# Stepwise mutation of a minibinder against an Lrp/AsnC ligand binding domain

The target is an Lrp/AsnC ligand binding domain-containing protein from Nitrososphaerota.

Target sequence: MNKAFVLLNVKSGYEDSIKDALKKIRGVTISHAIYGKYDFMITMESSTQDELKIDIFALRKMTGVTSTLSMIVIE

Starting minibinder: MTLREELLEVIEEFRKIIPVDEPNAVRIEEKGDRVYIFVKANYDGLTAKEIMERHIAFGSDLLDVALEFGYPDVILYAGKEKFFKTKYQ

Computed backbone of the complex, before any changes:
């Protein structure tokens, strides 16, 4: 099982649309709106690394996302 | 200073908690508006939670540097060697 931890920043006014869009993305297992330096904290899982990369790319494409940090952990 | 030099400084600062054992265990690549950072590290003996917490602090500083140079996307791969030669997207 391949896991990633993703932090997102979003443009003001897009928080609700991003929250809704995250519910539809395959591989997103946990999403939280958070206070502080990042707007969302996301955990992702996929059966292959290629699927995980596709899912992370989908996060970046969401309208309103301004920056991302994706951390792919390998045990 | 260059993007690469500043990123390497962050990586050096975090060696205490990201167990990068070898001088050549770091690879930095730029593609479009994205920076890929590959770190060969051995997380044996750490829980998933411990790995996550260390990566948040480490990755946050890496992204701060990348944003300073106009790169809004950072992908950090950390682990054993199988990703060190990986093609990127």
């Amino acid at each position: 099982m391949n896991k990633a931890f993703v932090l997102l920043n979003v443009k003001s006014g897009y928080e609700d649309s991003i929250k809704d869009a995250l519910k539809k993305i395959r591989g997103v297992t946990i999403s939280h709106a958070i206070y502080g330096k990042y707007d969302f904290m996301i955990t992702m899982e996929s059966s292959t690394q290629d699927e995980l990369k596709i899912d992370i790319f989908a996060l970046r494409k969401m309208t309103g996302v301004t920056s991302t940090l994706s951390m792919i952990v390998i045990e | 200073m260059t993007l690469r030099e500043e990123l390497l400084e962050v990586i050096e600062e975090f060696r205490k908690i990201i167990p990068v054992d070898e001088p050549n265990a770091v690879r930095i690549e730029e593609k479009g508006d994205r920076v890929y950072i590959f770190v060969k590290a051995n997380y044996d003996g750490l829980t998933a939670k411990e790995i996550m917490e260390r990566h948040i602090a480490f990755g946050s500083d890496l992204l701060d540097v990348a944003l300073e140079f106009g790169y809004p996307d950072v992908i950090l791969y950390a682990g054993k060697e199988k990703f060190f030669k990986t093609k990127y997207q």

All structures and binding effects described here are computed, not measured.

## Step 1: Glycine 59 to tryptophan, leucine 63 to alanine

Changing glycine 59 to tryptophan and leucine 63 to alanine is likely detrimental to binding, relative to the starting design, which remains the incumbent. In the binder's second helix, Gly59 grazes target Leu69 and Leu63 rests against target Tyr38. The variant cannot be placed reliably, so neither mutation can be singled out.

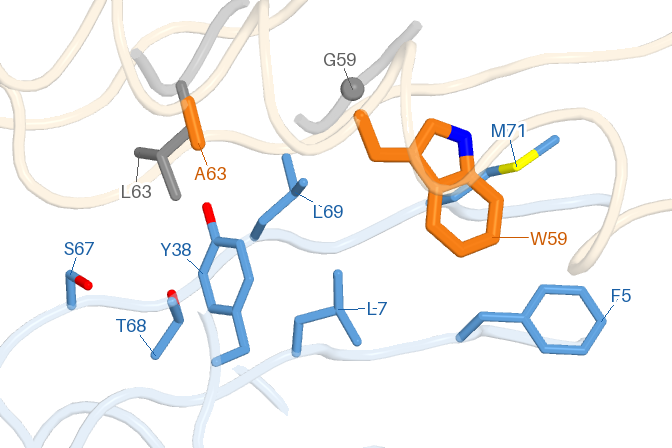
Tryptophan 59 and alanine 63 near target Tyr38 and Leu69, with old side chains gray, new ones orange and target residues blue. Only one of the repeated predictions is pictured each time, with dashes for its possible hydrogen bonds; the text goes by what most predictions agree on, which may be fewer bonds.

## Step 2: Aspartate 73 to tryptophan, valine 74 to glutamine

Benchmarked against the incumbent, the variant with aspartate 73 to tryptophan and valine 74 to glutamine ranks far lower for predicted binding. On the binder's third strand, Asp73 forms a salt bridge with target Arg60 and a hydrogen bond with target Thr68, while Val74 packs against target Leu69. The pair removes a complementary charge and makes a hydrophobic position polar, and no dependable pose emerges.

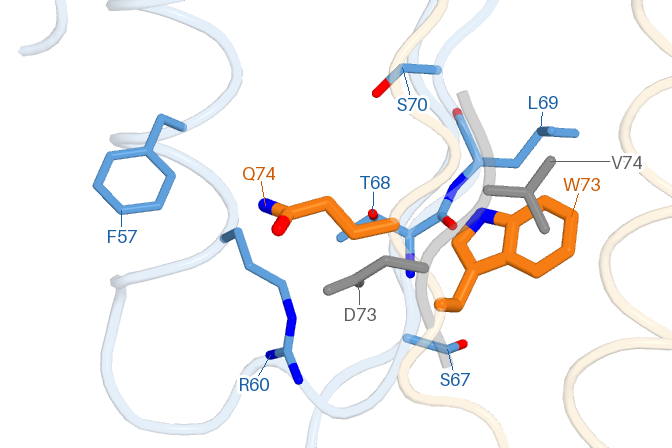
Tryptophan 73 and glutamine 74, laid onto the earlier pose, near target Arg60, Thr68 and Leu69.

## Step 3: Valine 74 to phenylalanine

For valine 74 to phenylalanine, the computed verdict is much weaker binding than the incumbent's. Val74's backbone hydrogen-bonds to target Thr68 and Ser70, pairing binder and target strands. With phenylalanine the pose becomes uncertain, suggesting that hydrophobicity alone is insufficient here.

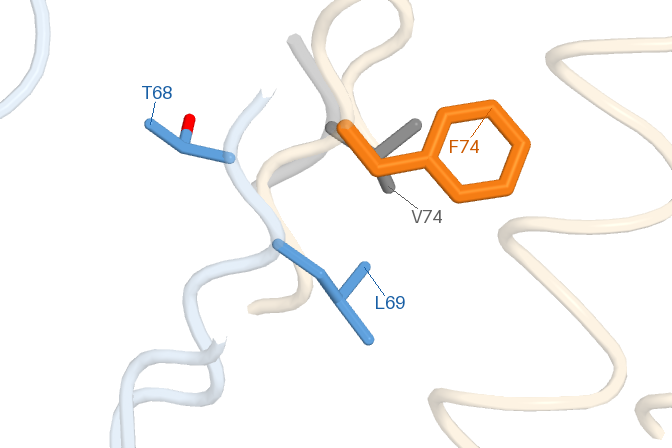
Phenylalanine 74 beside target Thr68 and Leu69.

## Step 4: Tyrosine 77 to glutamate

With tyrosine 77 to glutamate, the binder is predicted to hold the target far more firmly, and this variant becomes the incumbent. Tyr77, on the third strand, packs against target Ile72. Glutamate keeps that contact, reaches target Ile74 and forms a salt bridge with target Lys53. Its carbon stem can lie against the isoleucines while its tip meets the positive charge, which may explain the gain. Elsewhere, binder Ile56 picks up target Met71 and binder Phe83 leaves target Ile74.

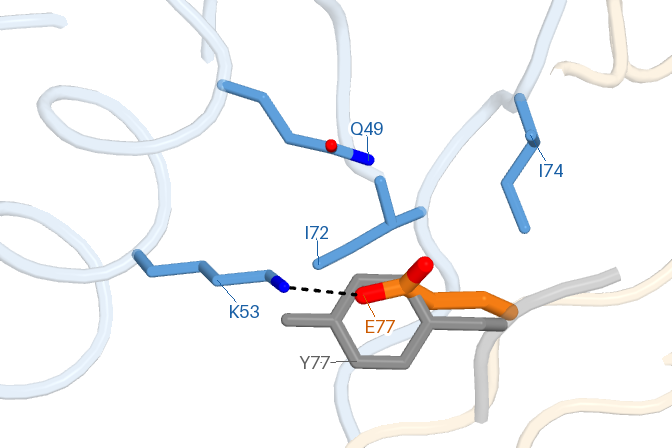
Glutamate 77 with target Lys53, Ile72 and Ile74.

## Step 5: Isoleucine 75 to glutamate

On changing isoleucine 75 to glutamate, modelled binding deteriorates versus the incumbent. This third-strand position still touches target Ile72 and gains a salt bridge with target Lys53, but binder Lys87 now lies near that same positive charge. Repulsion or reduced hydrophobicity may outweigh the new bridge.

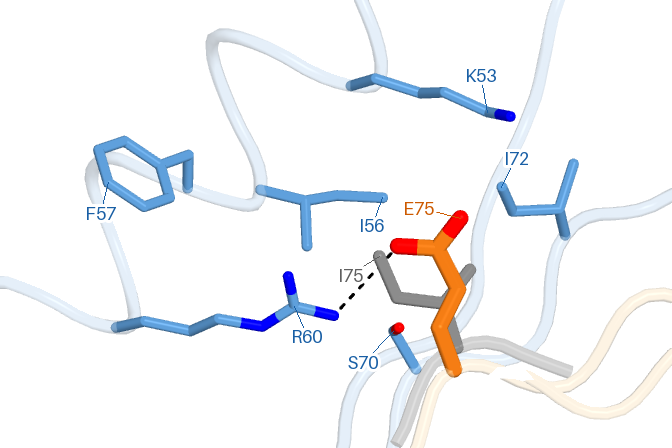
Glutamate 75 near target Lys53, Arg60 and Ile72.

## Step 6: Leucine 76 to phenylalanine

Leucine 76 to phenylalanine is likely very detrimental to binding, relative to the incumbent. Both residues pack against target Met71 from the third strand and keep backbone hydrogen bonds to target Ser70 and Ile72. The contacts do not explain the loss, though leucine's shape may fit better.

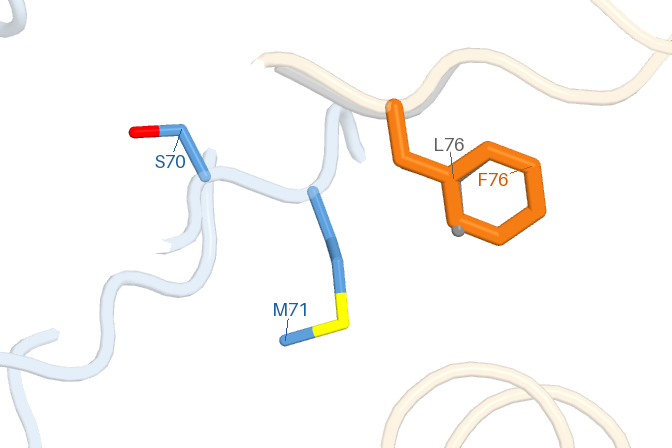
Phenylalanine 76 beside target Ser70 and Met71.

## Step 7: Proline 72 to methionine

Against the incumbent, the proline 72 to methionine variant ranks far lower for predicted binding. Pro72, in the loop entering the third strand, leans on target Ser67. Methionine loses that contact while keeping the backbone hydrogen bond to target Thr68. Proline's rigid ring may also hold the loop ready for strand pairing.

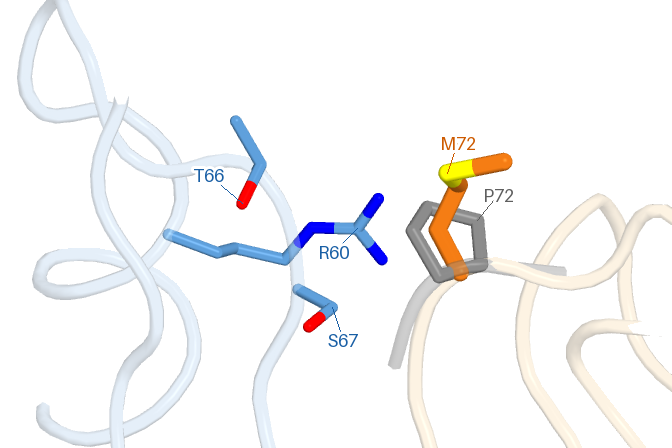
Methionine 72 near target Thr66 and Ser67.

## Step 8: Glutamate 77 to leucine, lysine 85 to valine

For glutamate 77 to leucine with lysine 85 to valine, the prediction is essentially unchanged binding, and the incumbent stays. Leu77 gives up glutamate's contacts with target Lys53, Ile72 and Ile74. Loop position 85, previously without a lasting contact, now packs against target Met71. The binder adopts a different pose, so this tie says little about either mutation alone.

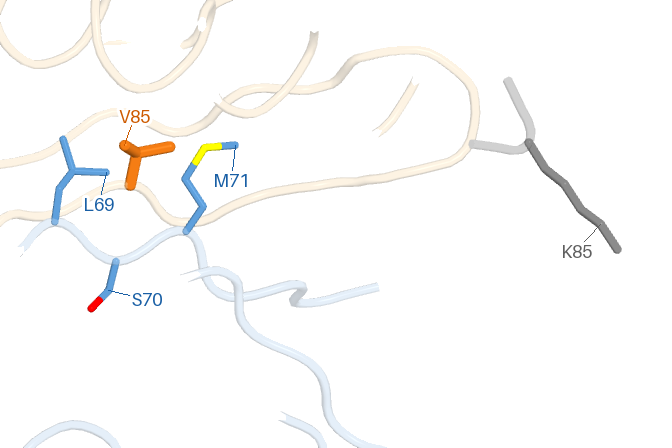
Valine 85 near target Met71, with the old binder laid onto the new pose.

## Step 9: Valine 74 to alanine

With valine 74 to alanine, the binder is expected to hold the target far less firmly than the incumbent does. The backbone hydrogen bonds survive, but packing against target Leu69 disappears, even though binder Leu63 now reaches that residue. With both a larger and a smaller side chain faring badly, the site appears to need a close fit.

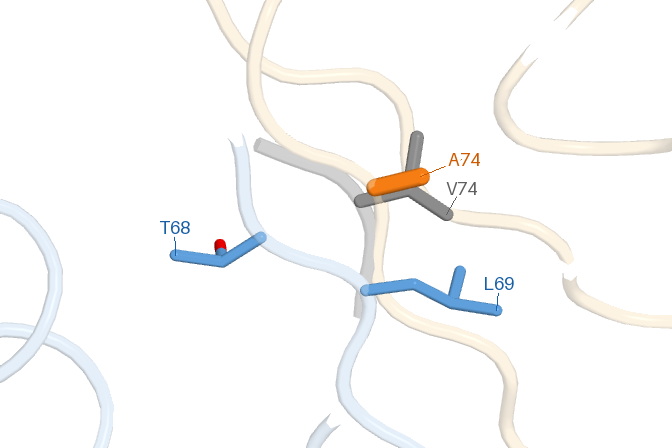
Alanine 74 beside target Thr68 and Leu69.

## Step 10: Serine 60 to alanine

After serine 60 to alanine, computed binding falls below the incumbent's. Ser60, on the second helix, hydrogen-bonds to target Tyr38. Alanine packs against that ring and bonds to it through the backbone, while binder Asp73 loses its hydrogen bond to target Thr68. The small serine hydroxyl may be the better partner.

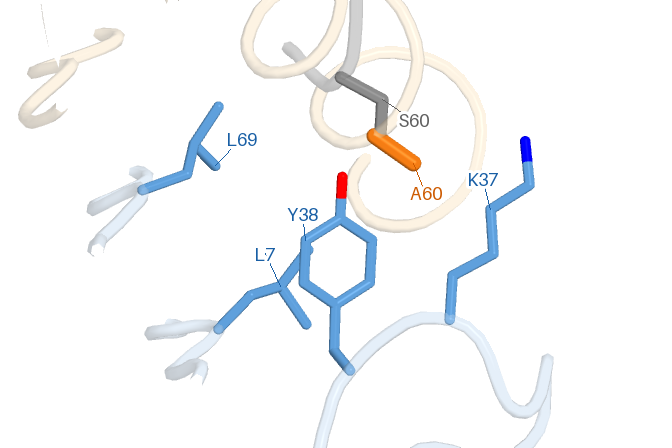
Alanine 60 near target Lys37 and Tyr38.

## Step 11: Glycine 59 to alanine, lysine 87 to phenylalanine

Glycine 59 to alanine with lysine 87 to phenylalanine is likely much worse for binding than the incumbent. The added methyl group meets target Leu69 and Met71, but binder Ile56 loses target Met71. Loop position 87 has no stable target contact either way. Glycine may let the helix sit close, although neither mutation is isolated.

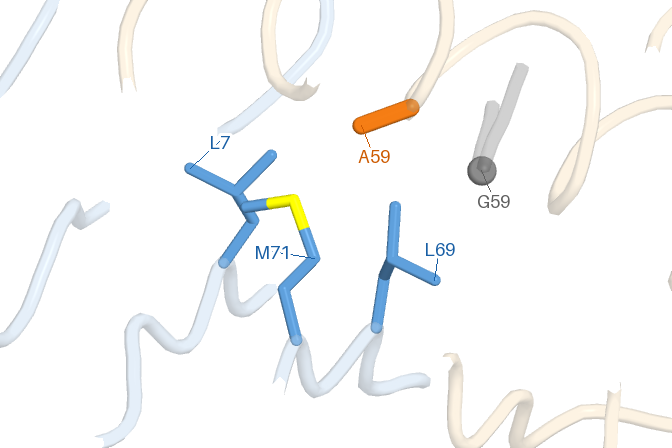
Alanine 59 with target Leu7, Leu69 and Met71.

## Step 12: Phenylalanine 14 to histidine, alanine 25 to serine

Compared with the incumbent, the variant with phenylalanine 14 to histidine and alanine 25 to serine ranks higher for predicted binding and replaces it. Neither position, in the first helix and a loop respectively, steadily touches the target before or after. Binder Ser60 gains packing against target Lys37, and binder Phe83 returns to target Ile74. The benefit is presumably indirect and cannot be assigned to either mutation.

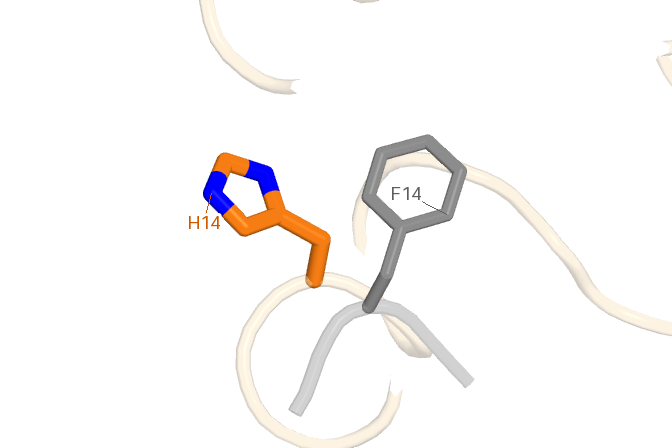
Histidine 14, with no target residue close enough to draw.

## Step 13: Valine 74 to methionine, isoleucine 75 to alanine

For valine 74 to methionine with isoleucine 75 to alanine, the computed verdict is far weaker binding than the incumbent's. Met74 retains the strand pairing and contact with target Leu69, but Ala75 loses target Ile72 and only skims target Ser70. Binder Ser60 also parts from target Lys37 and Tyr38. Both mutations remove beta-branched residues, which favor strands, so either could contribute.

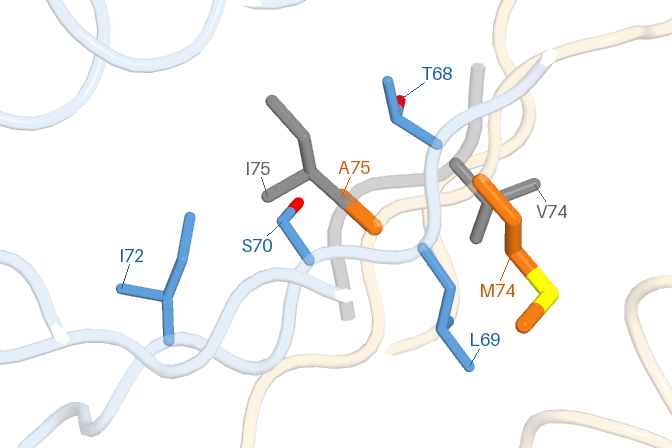
Methionine 74 and alanine 75 near target Leu69, Ser70 and Ile72.

## Step 14: Serine 60 to valine

With serine 60 to valine, the binder is predicted to grip the target less firmly than the incumbent does. Valine still packs against target Tyr38 but loses the hydrogen bond to it and the contact with target Lys37. As with alanine, a nonpolar group seems a poor substitute for the hydroxyl.

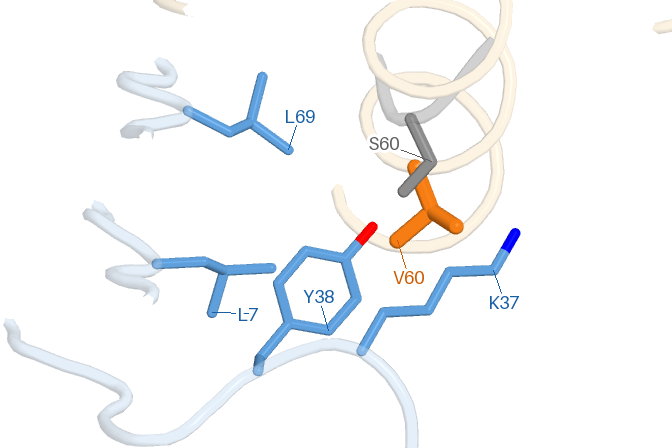
Valine 60 near target Lys37 and Tyr38.

## Step 15: Serine 60 to aspartate, alanine 78 to glycine

With serine 60 to aspartate and alanine 78 to glycine, modelled binding declines versus the incumbent. Asp60 keeps the hydrogen bond to target Tyr38 but loses target Lys37, despite their opposite charges. On the third strand, Ala78 only brushes target Ile72 and Ile74, whereas Gly78 makes a backbone hydrogen bond to the former. The pose shifts, leaving the cause unresolved.

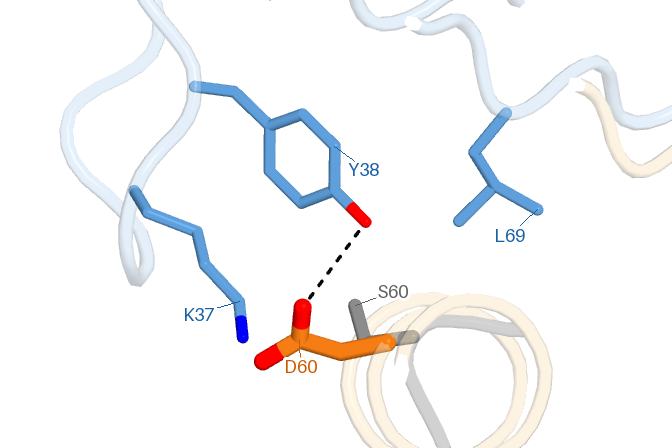
Aspartate 60 near target Lys37 and Tyr38.

## Step 16: Alanine 78 to glutamate

Alanine 78 to glutamate is likely strongly detrimental to binding, relative to the incumbent. Glu78 forms backbone hydrogen bonds with target Ile72 and Ile74, but its charge finds no target partner, and binder Ile56 loses target Met71. An unpaired carboxylate in hydrophobic surroundings may be costly.

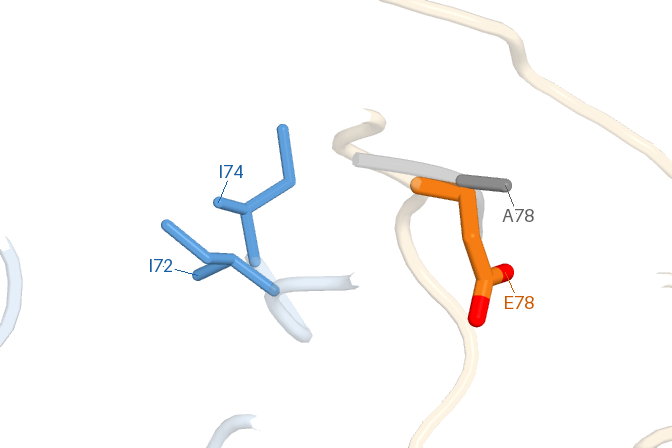
Glutamate 78 beside target Ile72 and Ile74.

## Step 17: Histidine 55 to threonine

Set against the incumbent, the histidine 55 to threonine variant ranks higher for predicted binding and takes its place. His55, on the second helix, now makes only glancing contact with target Met71. Threonine packs against target Met71 and Val73, although binder Ser60 loses target Lys37. A compact side chain with a methyl group plausibly suits this nonpolar patch better than a polar ring.

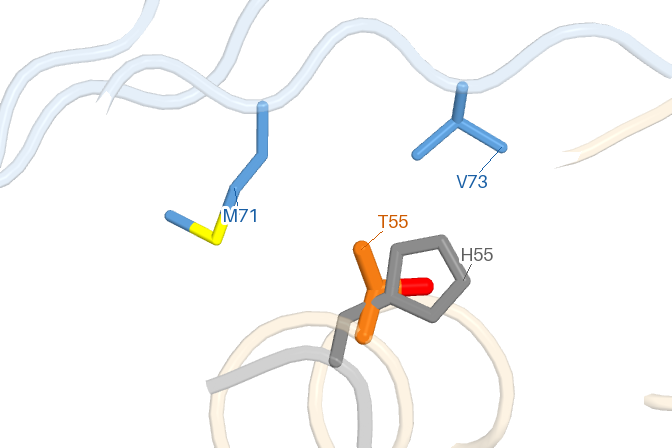
Threonine 55 with target Met71 and Val73.

## Step 18: Isoleucine 75 to glutamate, leucine 76 to valine

For isoleucine 75 to glutamate with leucine 76 to valine, the prediction is much weaker binding than the incumbent's. Ile75 lightly touches target Ser70 and Ile72. Glu75 packs against the latter and forms a salt bridge with target Arg60, but binder Asp73 loses its own bridge to that arginine. Val76 keeps leucine's contacts, while binder Ile56 loses target Met71.

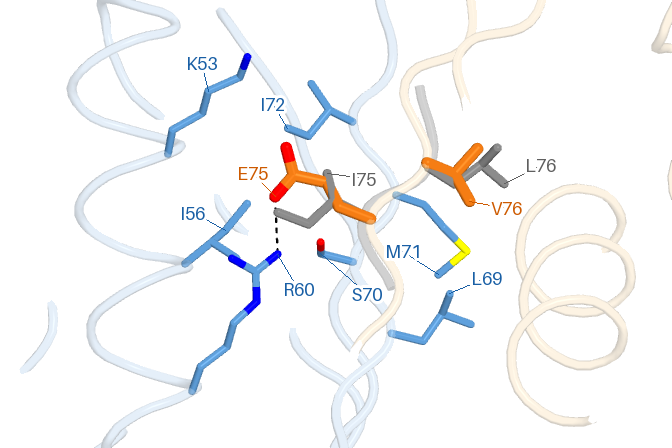
Glutamate 75 and valine 76 near target Arg60, Met71 and Ile72.

## Step 19: Leucine 3 to isoleucine, isoleucine 75 to glutamate

With leucine 3 to isoleucine and isoleucine 75 to glutamate, the binder is expected to hold the target less firmly than the incumbent does. Position 3, in the first helix, has no steady target contact. Glu75 again takes target Arg60 from binder Asp73, exchanging one salt bridge for another. The milder loss hints that valine 76 adds to the penalty in step 18.

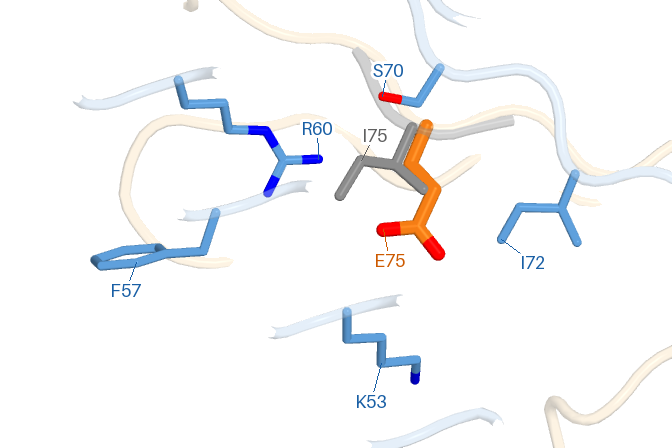
Glutamate 75 near target Arg60 and Ile72.

## The resulting design

The best design comes from step 17 and carries tyrosine 77 to glutamate, phenylalanine 14 to histidine, alanine 25 to serine and histidine 55 to threonine. Its predicted binding is far better than the starting design's, and its interface is modelled with confidence.

Final sequence: MTLREELLEVIEEHRKIIPVDEPNSVRIEEKGDRVYIFVKANYDGLTAKEIMERTIAFGSDLLDVALEFGYPDVILEAGKEKFFKTKYQ

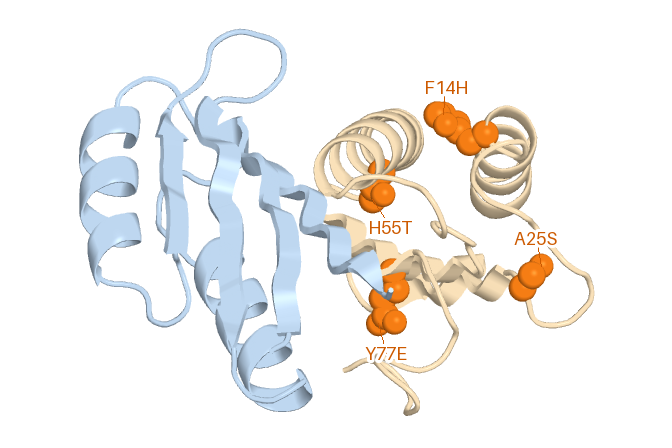
The final complex, with the target pale blue, the binder pale orange and the changed side chains as orange spheres.

## What this target wants

The predictions favor a binder strand paired with the target backbone from Thr68 to Ile74. On the binder, they favor rigid Pro72 at the entrance, acidic Asp73 facing target Arg60, Val74 against target Leu69 and Leu76 against target Met71, with nonpolar Ile75 and small Ala78. Glutamate is preferred to tyrosine at binder position 77, although its salt bridge to target Lys53 is absent from the final model and may not be the whole explanation.

Along the binder's second helix, the models favor compact Thr55 against target Met71 and Val73, and Ser60 bonded to target Tyr38. Hydrophobic Met52, Ile56 and Leu63 complete the helix's packing, and its Asp64 pairs with target Lys37. Binder His14 and Ser25 are favored as a pair, without direct contact.

The predictions argue against resizing binder Val74 or Leu76, replacing Pro72 or Ser60, placing glutamate at 75 or 78 and, less certainly, enlarging Gly59. A new contact is worth judging alongside whatever it displaces.